# Side-chain swaps in a minibinder against a DUF503 protein

The target was a DUF503 domain-containing protein from unclassified Acidobacteriota: MNVALCVIEIHLPGVASLKEKRQVLRSLKDGLRDHYNVSVAEIDHQDLWQRATLGIVGIASARVPLEQTFSSIQNEVERRVPGEVLSSEVEFLT

The starting binder was a helical miniprotein of 90 residues: SIKKLFKELVKIVLMAYKEIYDKGNSDSEEGKQEFVEKAKKMFLGAPEVKKEMSEEEREADTDELKEFLLDLVKMKGFEEAALESKEKNQ

Backbone model:
């Protein structure tokens, strides 16, 4: 099995409350878990309305499908957030 | 750095799960709770975590960490990945 991490930094300039941020991120995280074999958590900036750092763990039997999964996730995040992705970094553990 | 801490957390989760699996308790509610507590303790006690986090940050309890750990265990291929993961001391 291959295990990989994806860390995505997000800017949310239109978000006006922590409650609004949590609703946006909850919808995004649920969608990612539903569509891909991943686990997702907010790992930094939990108290900032206009920033989020997502940590994503993926598992697959081969590296290329897992790389494709993270590429698809980055595109989905960019499409669905009311803001922009500042960075996306992938690292394989295995 | 936050990426380094996240990487350390995932490595520790794999080791903690394997230890609970070896006891034959990985499928029970008691085993799930033991897994969560073991992973938290191992993570917060790790040298890199102690170096990168304040004592207050390390003592903070978070429902999101628990949710994340339990979600990881449910992933397809997680058990196989945990059992294949080997920390060998020389």
């Amino acid at each position: 099995m291959n295990v990989a991490l994806c860390v995505i930094e997000i800017h949310l300039p239109g978000v006006a409350s922590l409650k609004e941020k949590r609703q946006v991120l909850r919808s995004l995280k649920d969608g990612l878990r539903d569509h891909y074999n991943v686990s997702v958590a907010e790992i930094d900036h939990q108290d900032l309305w206009q920033r989020a750092t997502l940590g994503i763990v993926g598992i697959a039997s081969a590296r290329v499908p897992l790389e494709q999964t993270f590429s698809s996730i980055q595109n989905e995040v960019e499409r669905r957030v009311p803001g922009e992705v500042l960075s996306s970094e992938v690292e394989f553990l295995t | 750095s936050i990426k380094k801490l996240f990487k350390e957390l995932v490595k520790i989760v794999l080791m903690a799960y394997k230890e609970i699996y070896d006891k034959g308790n990985s499928d029970s509610e008691e085993g799930k709770q033991e897994f969560v507590e073991k992973a938290k303790k191992m993570f917060l006690g790790a040298p890199e975590v102690k170096k990168e986090m304040s004592e207050e940050e390390r003592e903070a309890d978070t429902d999101e960490l628990k949710e994340f750990l339990l979600d990881l265990v449910k992933m397809k291929g997680f058990e196989e990945a945990a059992l294949e993961s080997k920390e060998k001391n020389q």

The site lay mostly on the target's strands, where nonpolar L5, A41, I43, V57 and I59 were bordered by charged K29, R33, D44, E89 and E91. The binder met this surface with helices 1, 4 and 5 and the loop after helix 4. Below, target residues are always labelled as such, and all others belong to the binder. Every structure and outcome was computed rather than measured.

1. The swap K7H left predicted binding about the same. In helix 1, lysine had formed a salt bridge with target E91 and rested against target L5 and L93. Histidine kept only the leucine contacts, suggesting that the bridge was dispensable. The starting design remained the parent sequence, the best so far and the basis for the next variant.

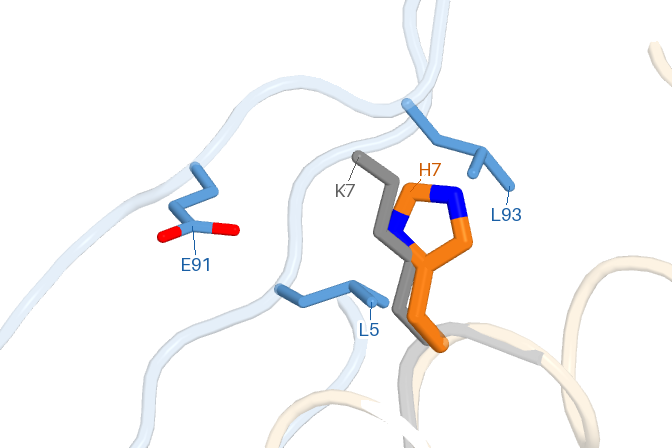
K7H beside target L5, E91 and L93, with the old side chain gray, the new one orange and target residues blue. Throughout, dashed lines are the polar contacts of just the one model drawn; only those that persist from model to model count as bonds in the text.

2. D61I was predicted to strengthen binding. The aspartate in helix 4 had no steady partner on the target, and isoleucine only grazed target Q46. Nearby, E64 gained contact with target A41, and a backbone hydrogen bond to target S39 formed at F68 as those at D71 and L72 disappeared. The benefit may have come from a resettling of helix 4. This variant became the parent sequence.

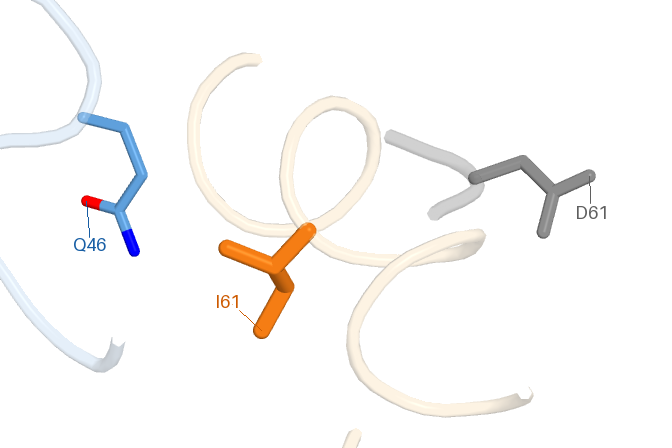
D61I near target Q46, with the old binder laid onto the new pose.

3. V13A also strengthened predicted binding. Neither valine nor the smaller alanine made steady contact with the target from this position in helix 1. Elsewhere, E64 settled against target E42 and L72 left target V57, but these shifts did not clearly explain the gain. The swap was carried forward alongside D61I.

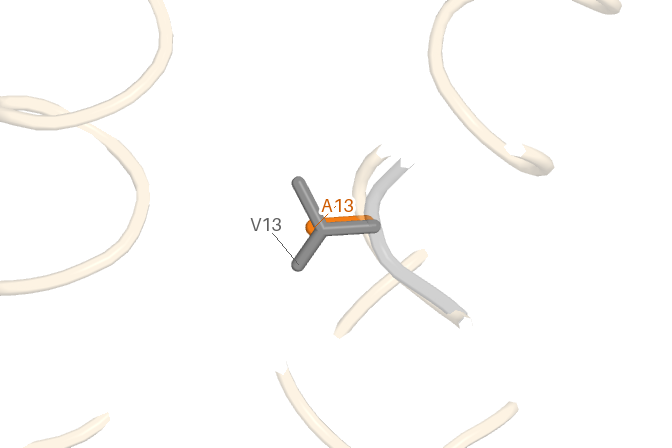
V13A, with no target residue close enough to be drawn.

4. With S85Y, binding was predicted to strengthen. Serine in helix 5 had made no lasting target contact, whereas the longer tyrosine just brushed target T94. L72 also regained target V57, although neither change established a cause. The parent sequence now carried D61I, V13A and S85Y.

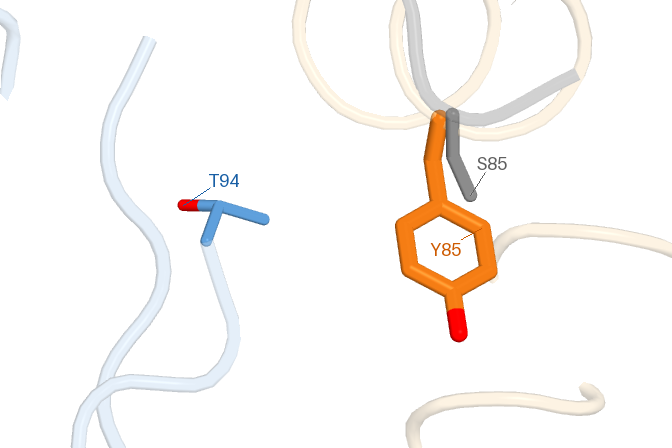
S85Y near target T94.

5. L72K was predicted to weaken binding greatly. Leucine in helix 4 had lain against target V57, while lysine instead hydrogen-bonded to target S39, and M75 lost its hold on target N37 and V57. A hydrogen bond probably could not repay the cost of putting a charge into this nonpolar cluster. Leucine was retained.

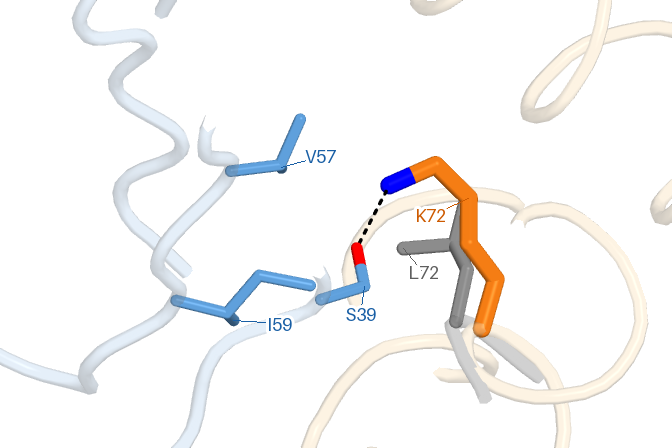
L72K with target S39, V57 and I59.

6. D71S made little difference to predicted binding and was not kept. Aspartate in helix 4 had formed a salt bridge with target R33, and serine exchanged it for a hydrogen bond to target S39. E67, a helical turn away, took over the pairing with the arginine, which may have offset the loss.

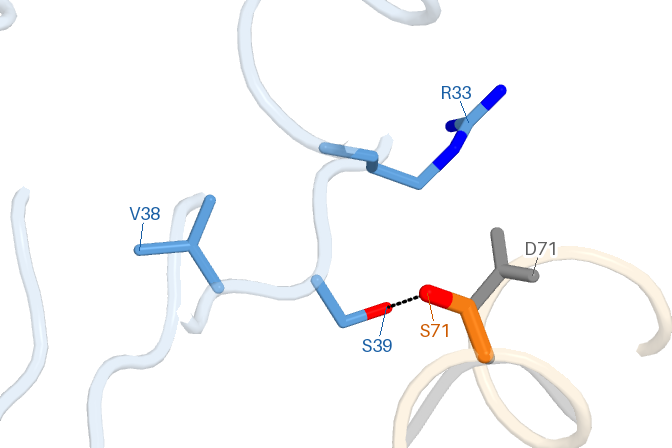
D71S with target R33, V38 and S39.

7. Predicted binding held steady with K7Y. Tyrosine stayed against target L5 and E91, replaced the salt bridge to that glutamate with a hydrogen bond, and lost target L93. As in the histidine variant, lysine's charge appeared unnecessary. The parent sequence was unchanged.

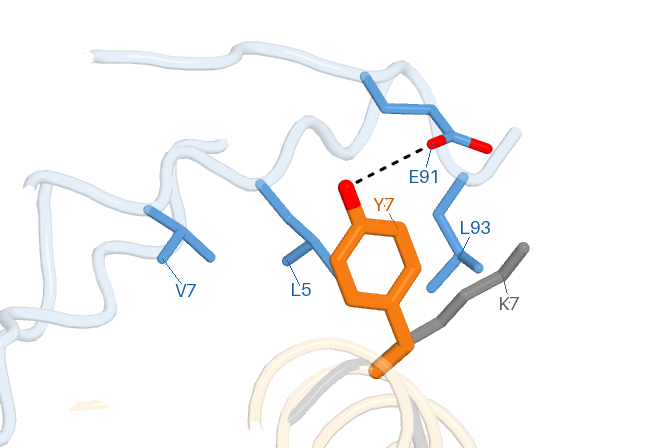
K7Y with target L5, V7, E91 and L93.

8. F68S was predicted to weaken binding and was discarded. From helix 4, the phenylalanine had covered target S39, V40, A41 and V57, whereas serine scarcely reached target A41. E64 also lost its salt bridge to target K29 and its hydrogen bond to the backbone of target E42. The ring probably both shielded the strand surface and steadied neighbouring polar contacts.

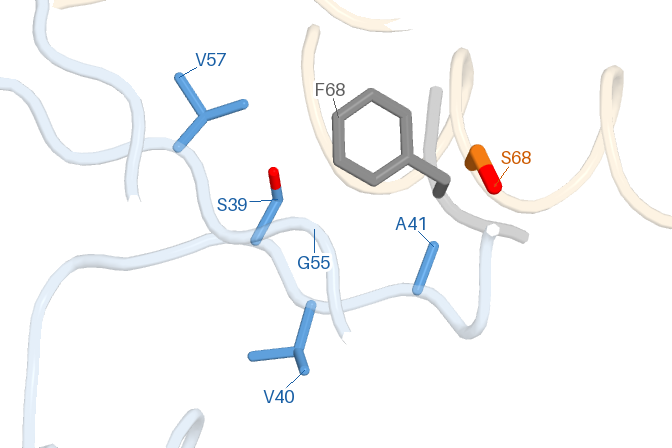
F68S with target S39, V40, A41, G55 and V57.

9. K3Y had no clear effect on predicted binding. Lysine in helix 1 had touched target V7 and paired with target E89. Tyrosine kept the valine contact but hydrogen-bonded to target E91 instead, apparently an even trade. The swap was not adopted.

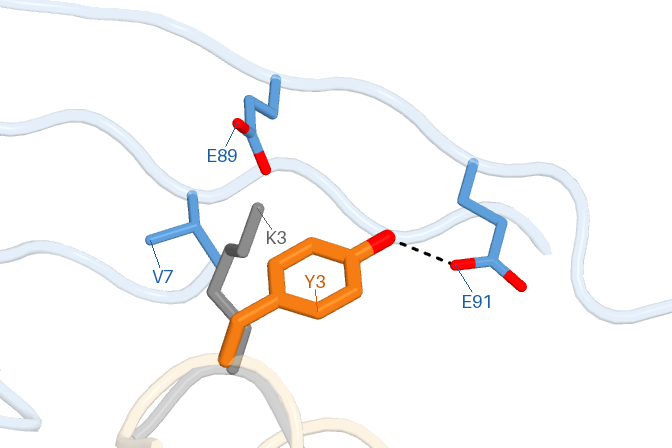
K3Y with target V7, E89 and E91.

10. K3W likewise left predicted binding level with that of the parent sequence. Tryptophan gave up the salt bridge and spread across target L5, C6, V7, E89, V90 and E91, while K7 lost target L93. A broader footprint thus brought no evident advantage, and lysine stayed.

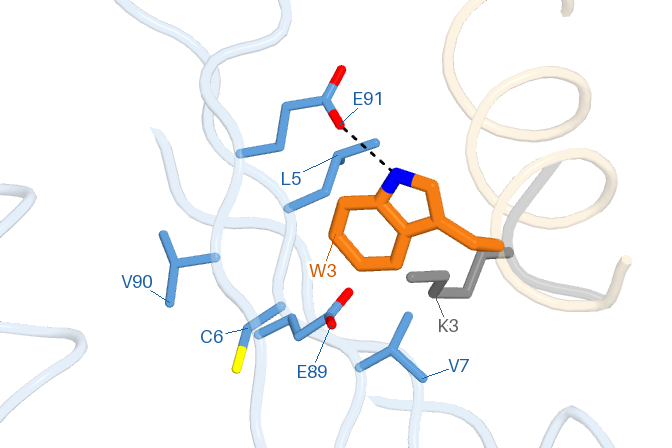
K3W with target L5, C6, V7, E89, V90 and E91.

11. The D71V variant was predicted to bind about as well as the parent sequence, which it did not replace. Valine lay against target R33 and S39 but could not form aspartate's salt bridge. E67 again paired with target R33, supporting the inference that a neighbouring acid could stand in.

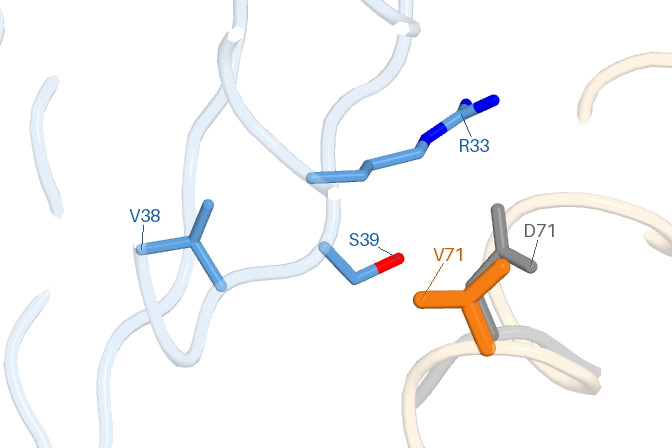
D71V with target R33, V38 and S39.

12. M75I scarcely altered predicted binding and was set aside. From the loop, methionine had reached across target N37, V38, S39, V57, G58 and I59. The shorter, branched isoleucine retained target N37, V38 and I59, so a smaller nonpolar patch seemed sufficient.

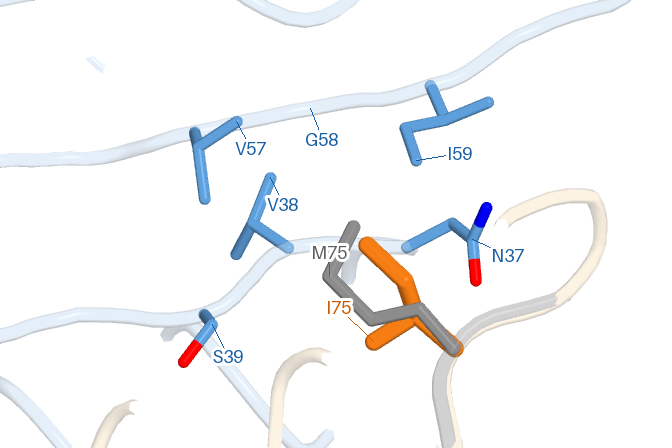
M75I with target N37, V38, S39, V57, G58 and I59.

13. I2K was neutral for predicted binding. Near the start of helix 1, isoleucine had rested on target I43 and D44. Lysine lost the former and made a salt bridge with the latter, perhaps balancing lost nonpolar contact with charge attraction. The parent sequence kept isoleucine.

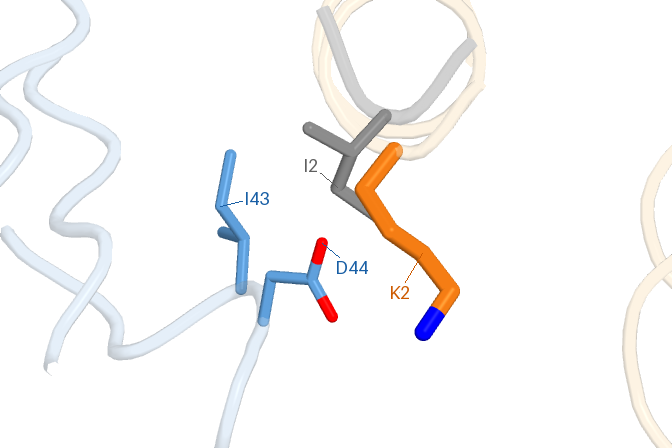
I2K with target I43 and D44.

14. K3R produced no appreciable change in predicted binding. Arginine preserved the positive charge and reproduced lysine's contact with target V7 and its salt bridge to target E89. This conservative swap was not carried forward.

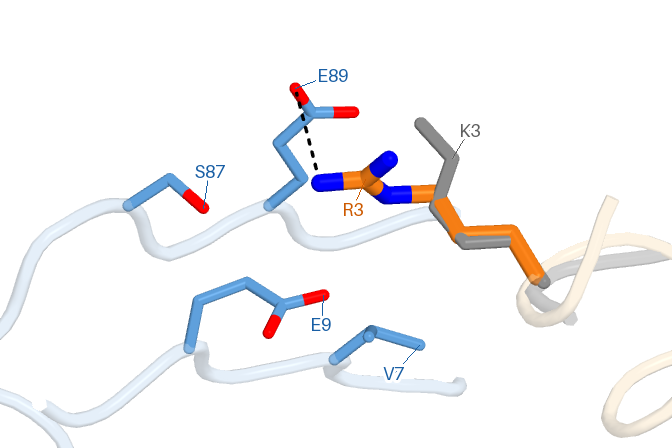
K3R with target V7, E9, S87 and E89.

15. Binding was predicted to stay about the same with F78Y. Both rings leaned on target I59 from helix 5, and the added hydroxyl found no hydrogen-bonding partner on the target. Phenylalanine remained in the parent sequence.

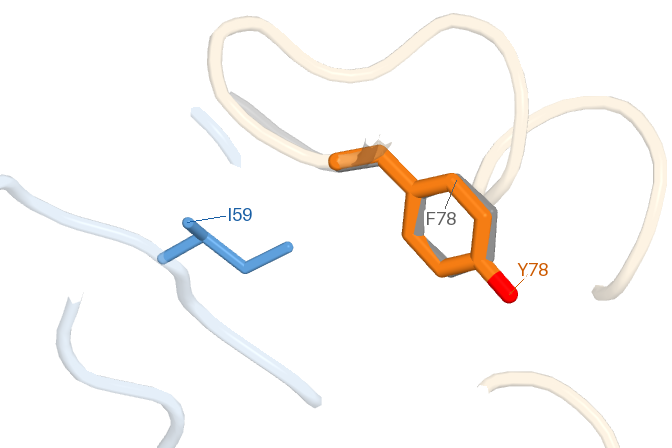
F78Y beside target I59.

16. M75H was predicted to weaken binding and was dropped. Of methionine's partners, histidine kept only target N37 and V38, and L72 also slipped off target V57. The tolerated isoleucine had preserved contact with target I59 and left L72 in place, suggesting that the more polar ring fitted this nonpolar cluster poorly.

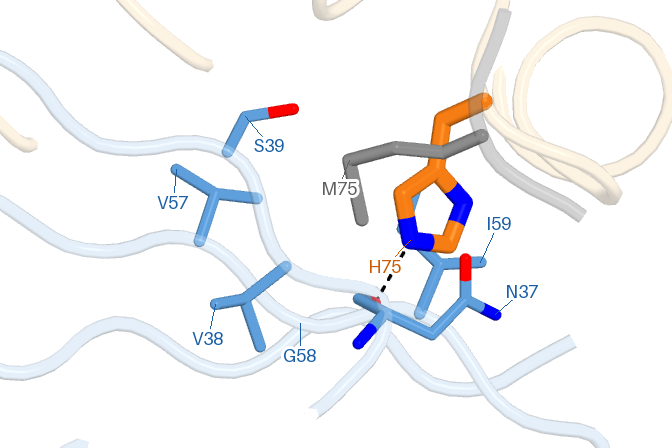
M75H with target N37, V38, S39, V57, G58 and I59.

17. V10A left predicted binding essentially unchanged. Valine in helix 1 had touched target L5, V57 and L93, while alanine reached only target L5. F6 picked up target V57 and L14 met target V3, so neighbours may have compensated for the lost bulk. Valine was kept.

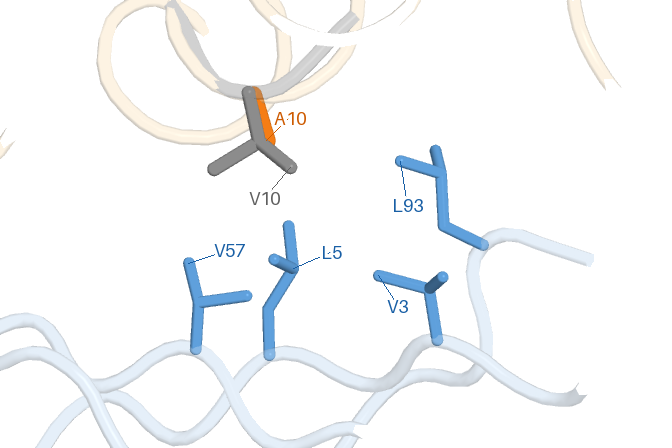
V10A with target V3, L5, V57 and L93.

18. V10R was predicted to weaken binding severely and was rejected. Arginine lost target L5 and V57, lying instead along target V3 and L93 and hydrogen-bonding to the backbone of target E91. M75 also lost target V57. Since alanine had been tolerated, the likely problem was fitting a long, charged side chain into a nonpolar space.

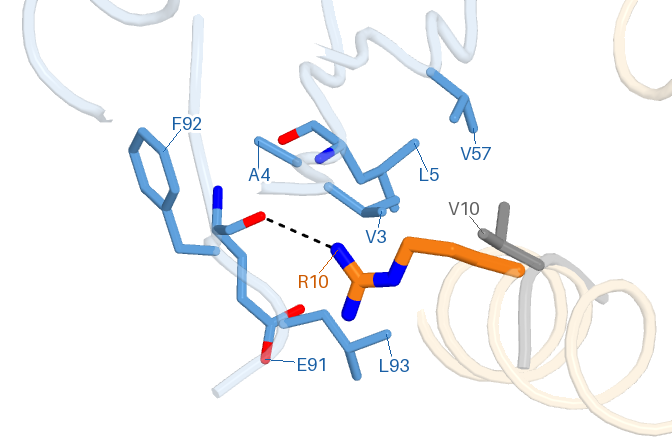
V10R with target V3, A4, L5, V57, E91, F92 and L93.

19. A81W weakened predicted binding. Alanine in helix 5 had touched only target M1, and tryptophan added target V3, I59 and L93. However, K7 lost target L93 and V10 lost target L5 and V57, suggesting that the large ring crowded helix 1 out of position. Alanine was retained.

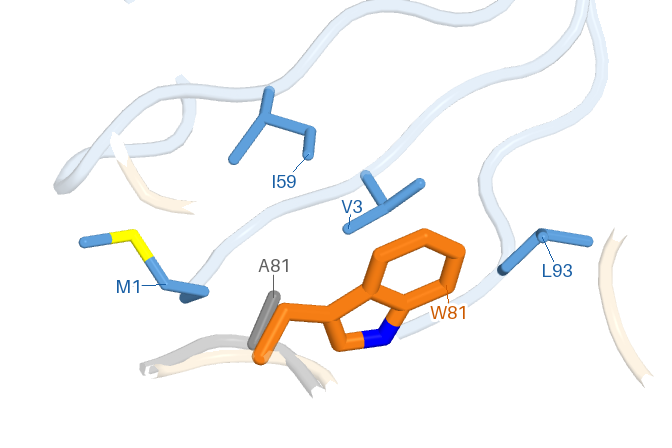
A81W with target M1, V3, I59 and L93.

The best design overall was variant 4, which combined V13A, D61I and S85Y and was predicted to bind far more strongly than the start.

Its sequence was: SIKKLFKELVKIALMAYKEIYDKGNSDSEEGKQEFVEKAKKMFLGAPEVKKEMSEEEREAITDELKEFLLDLVKMKGFEEAALEYKEKNQ

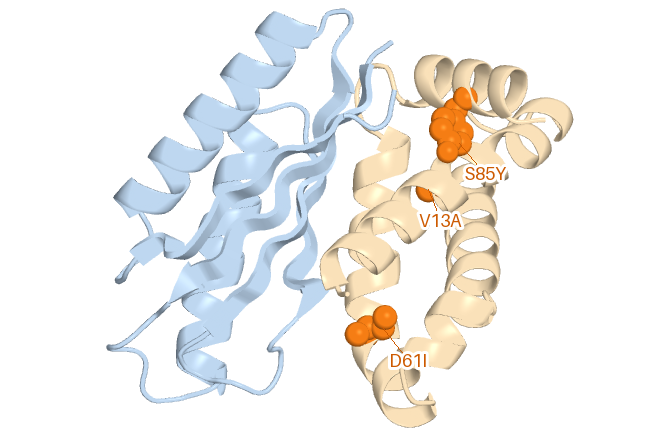
The final complex, with the target pale blue, the binder pale orange and the side chains changed by V13A, D61I and S85Y as orange spheres.

The predictions favored a binder that covered the target's strands with well-fitted nonpolar side chains. The interface appeared to rest on a large ring at binder position 68, leucine at 72, methionine or isoleucine at 75, and a small residue such as valine or alanine at 10, all gathered around target V57. F6 and E64 also made contacts but were never swapped. The gains came from outside this core, with alanine at 13, isoleucine at 61 and tyrosine at 85, which touched the target lightly or not at all.

Binder positions 2, 3, 7 and 71 accepted both charged and uncharged side chains, and adding or removing their salt bridges made little predicted difference. The changes to avoid were a long, positively charged side chain at 10 or 72, a small polar one at 68, a polar ring at 75 and a bulky ring at 81.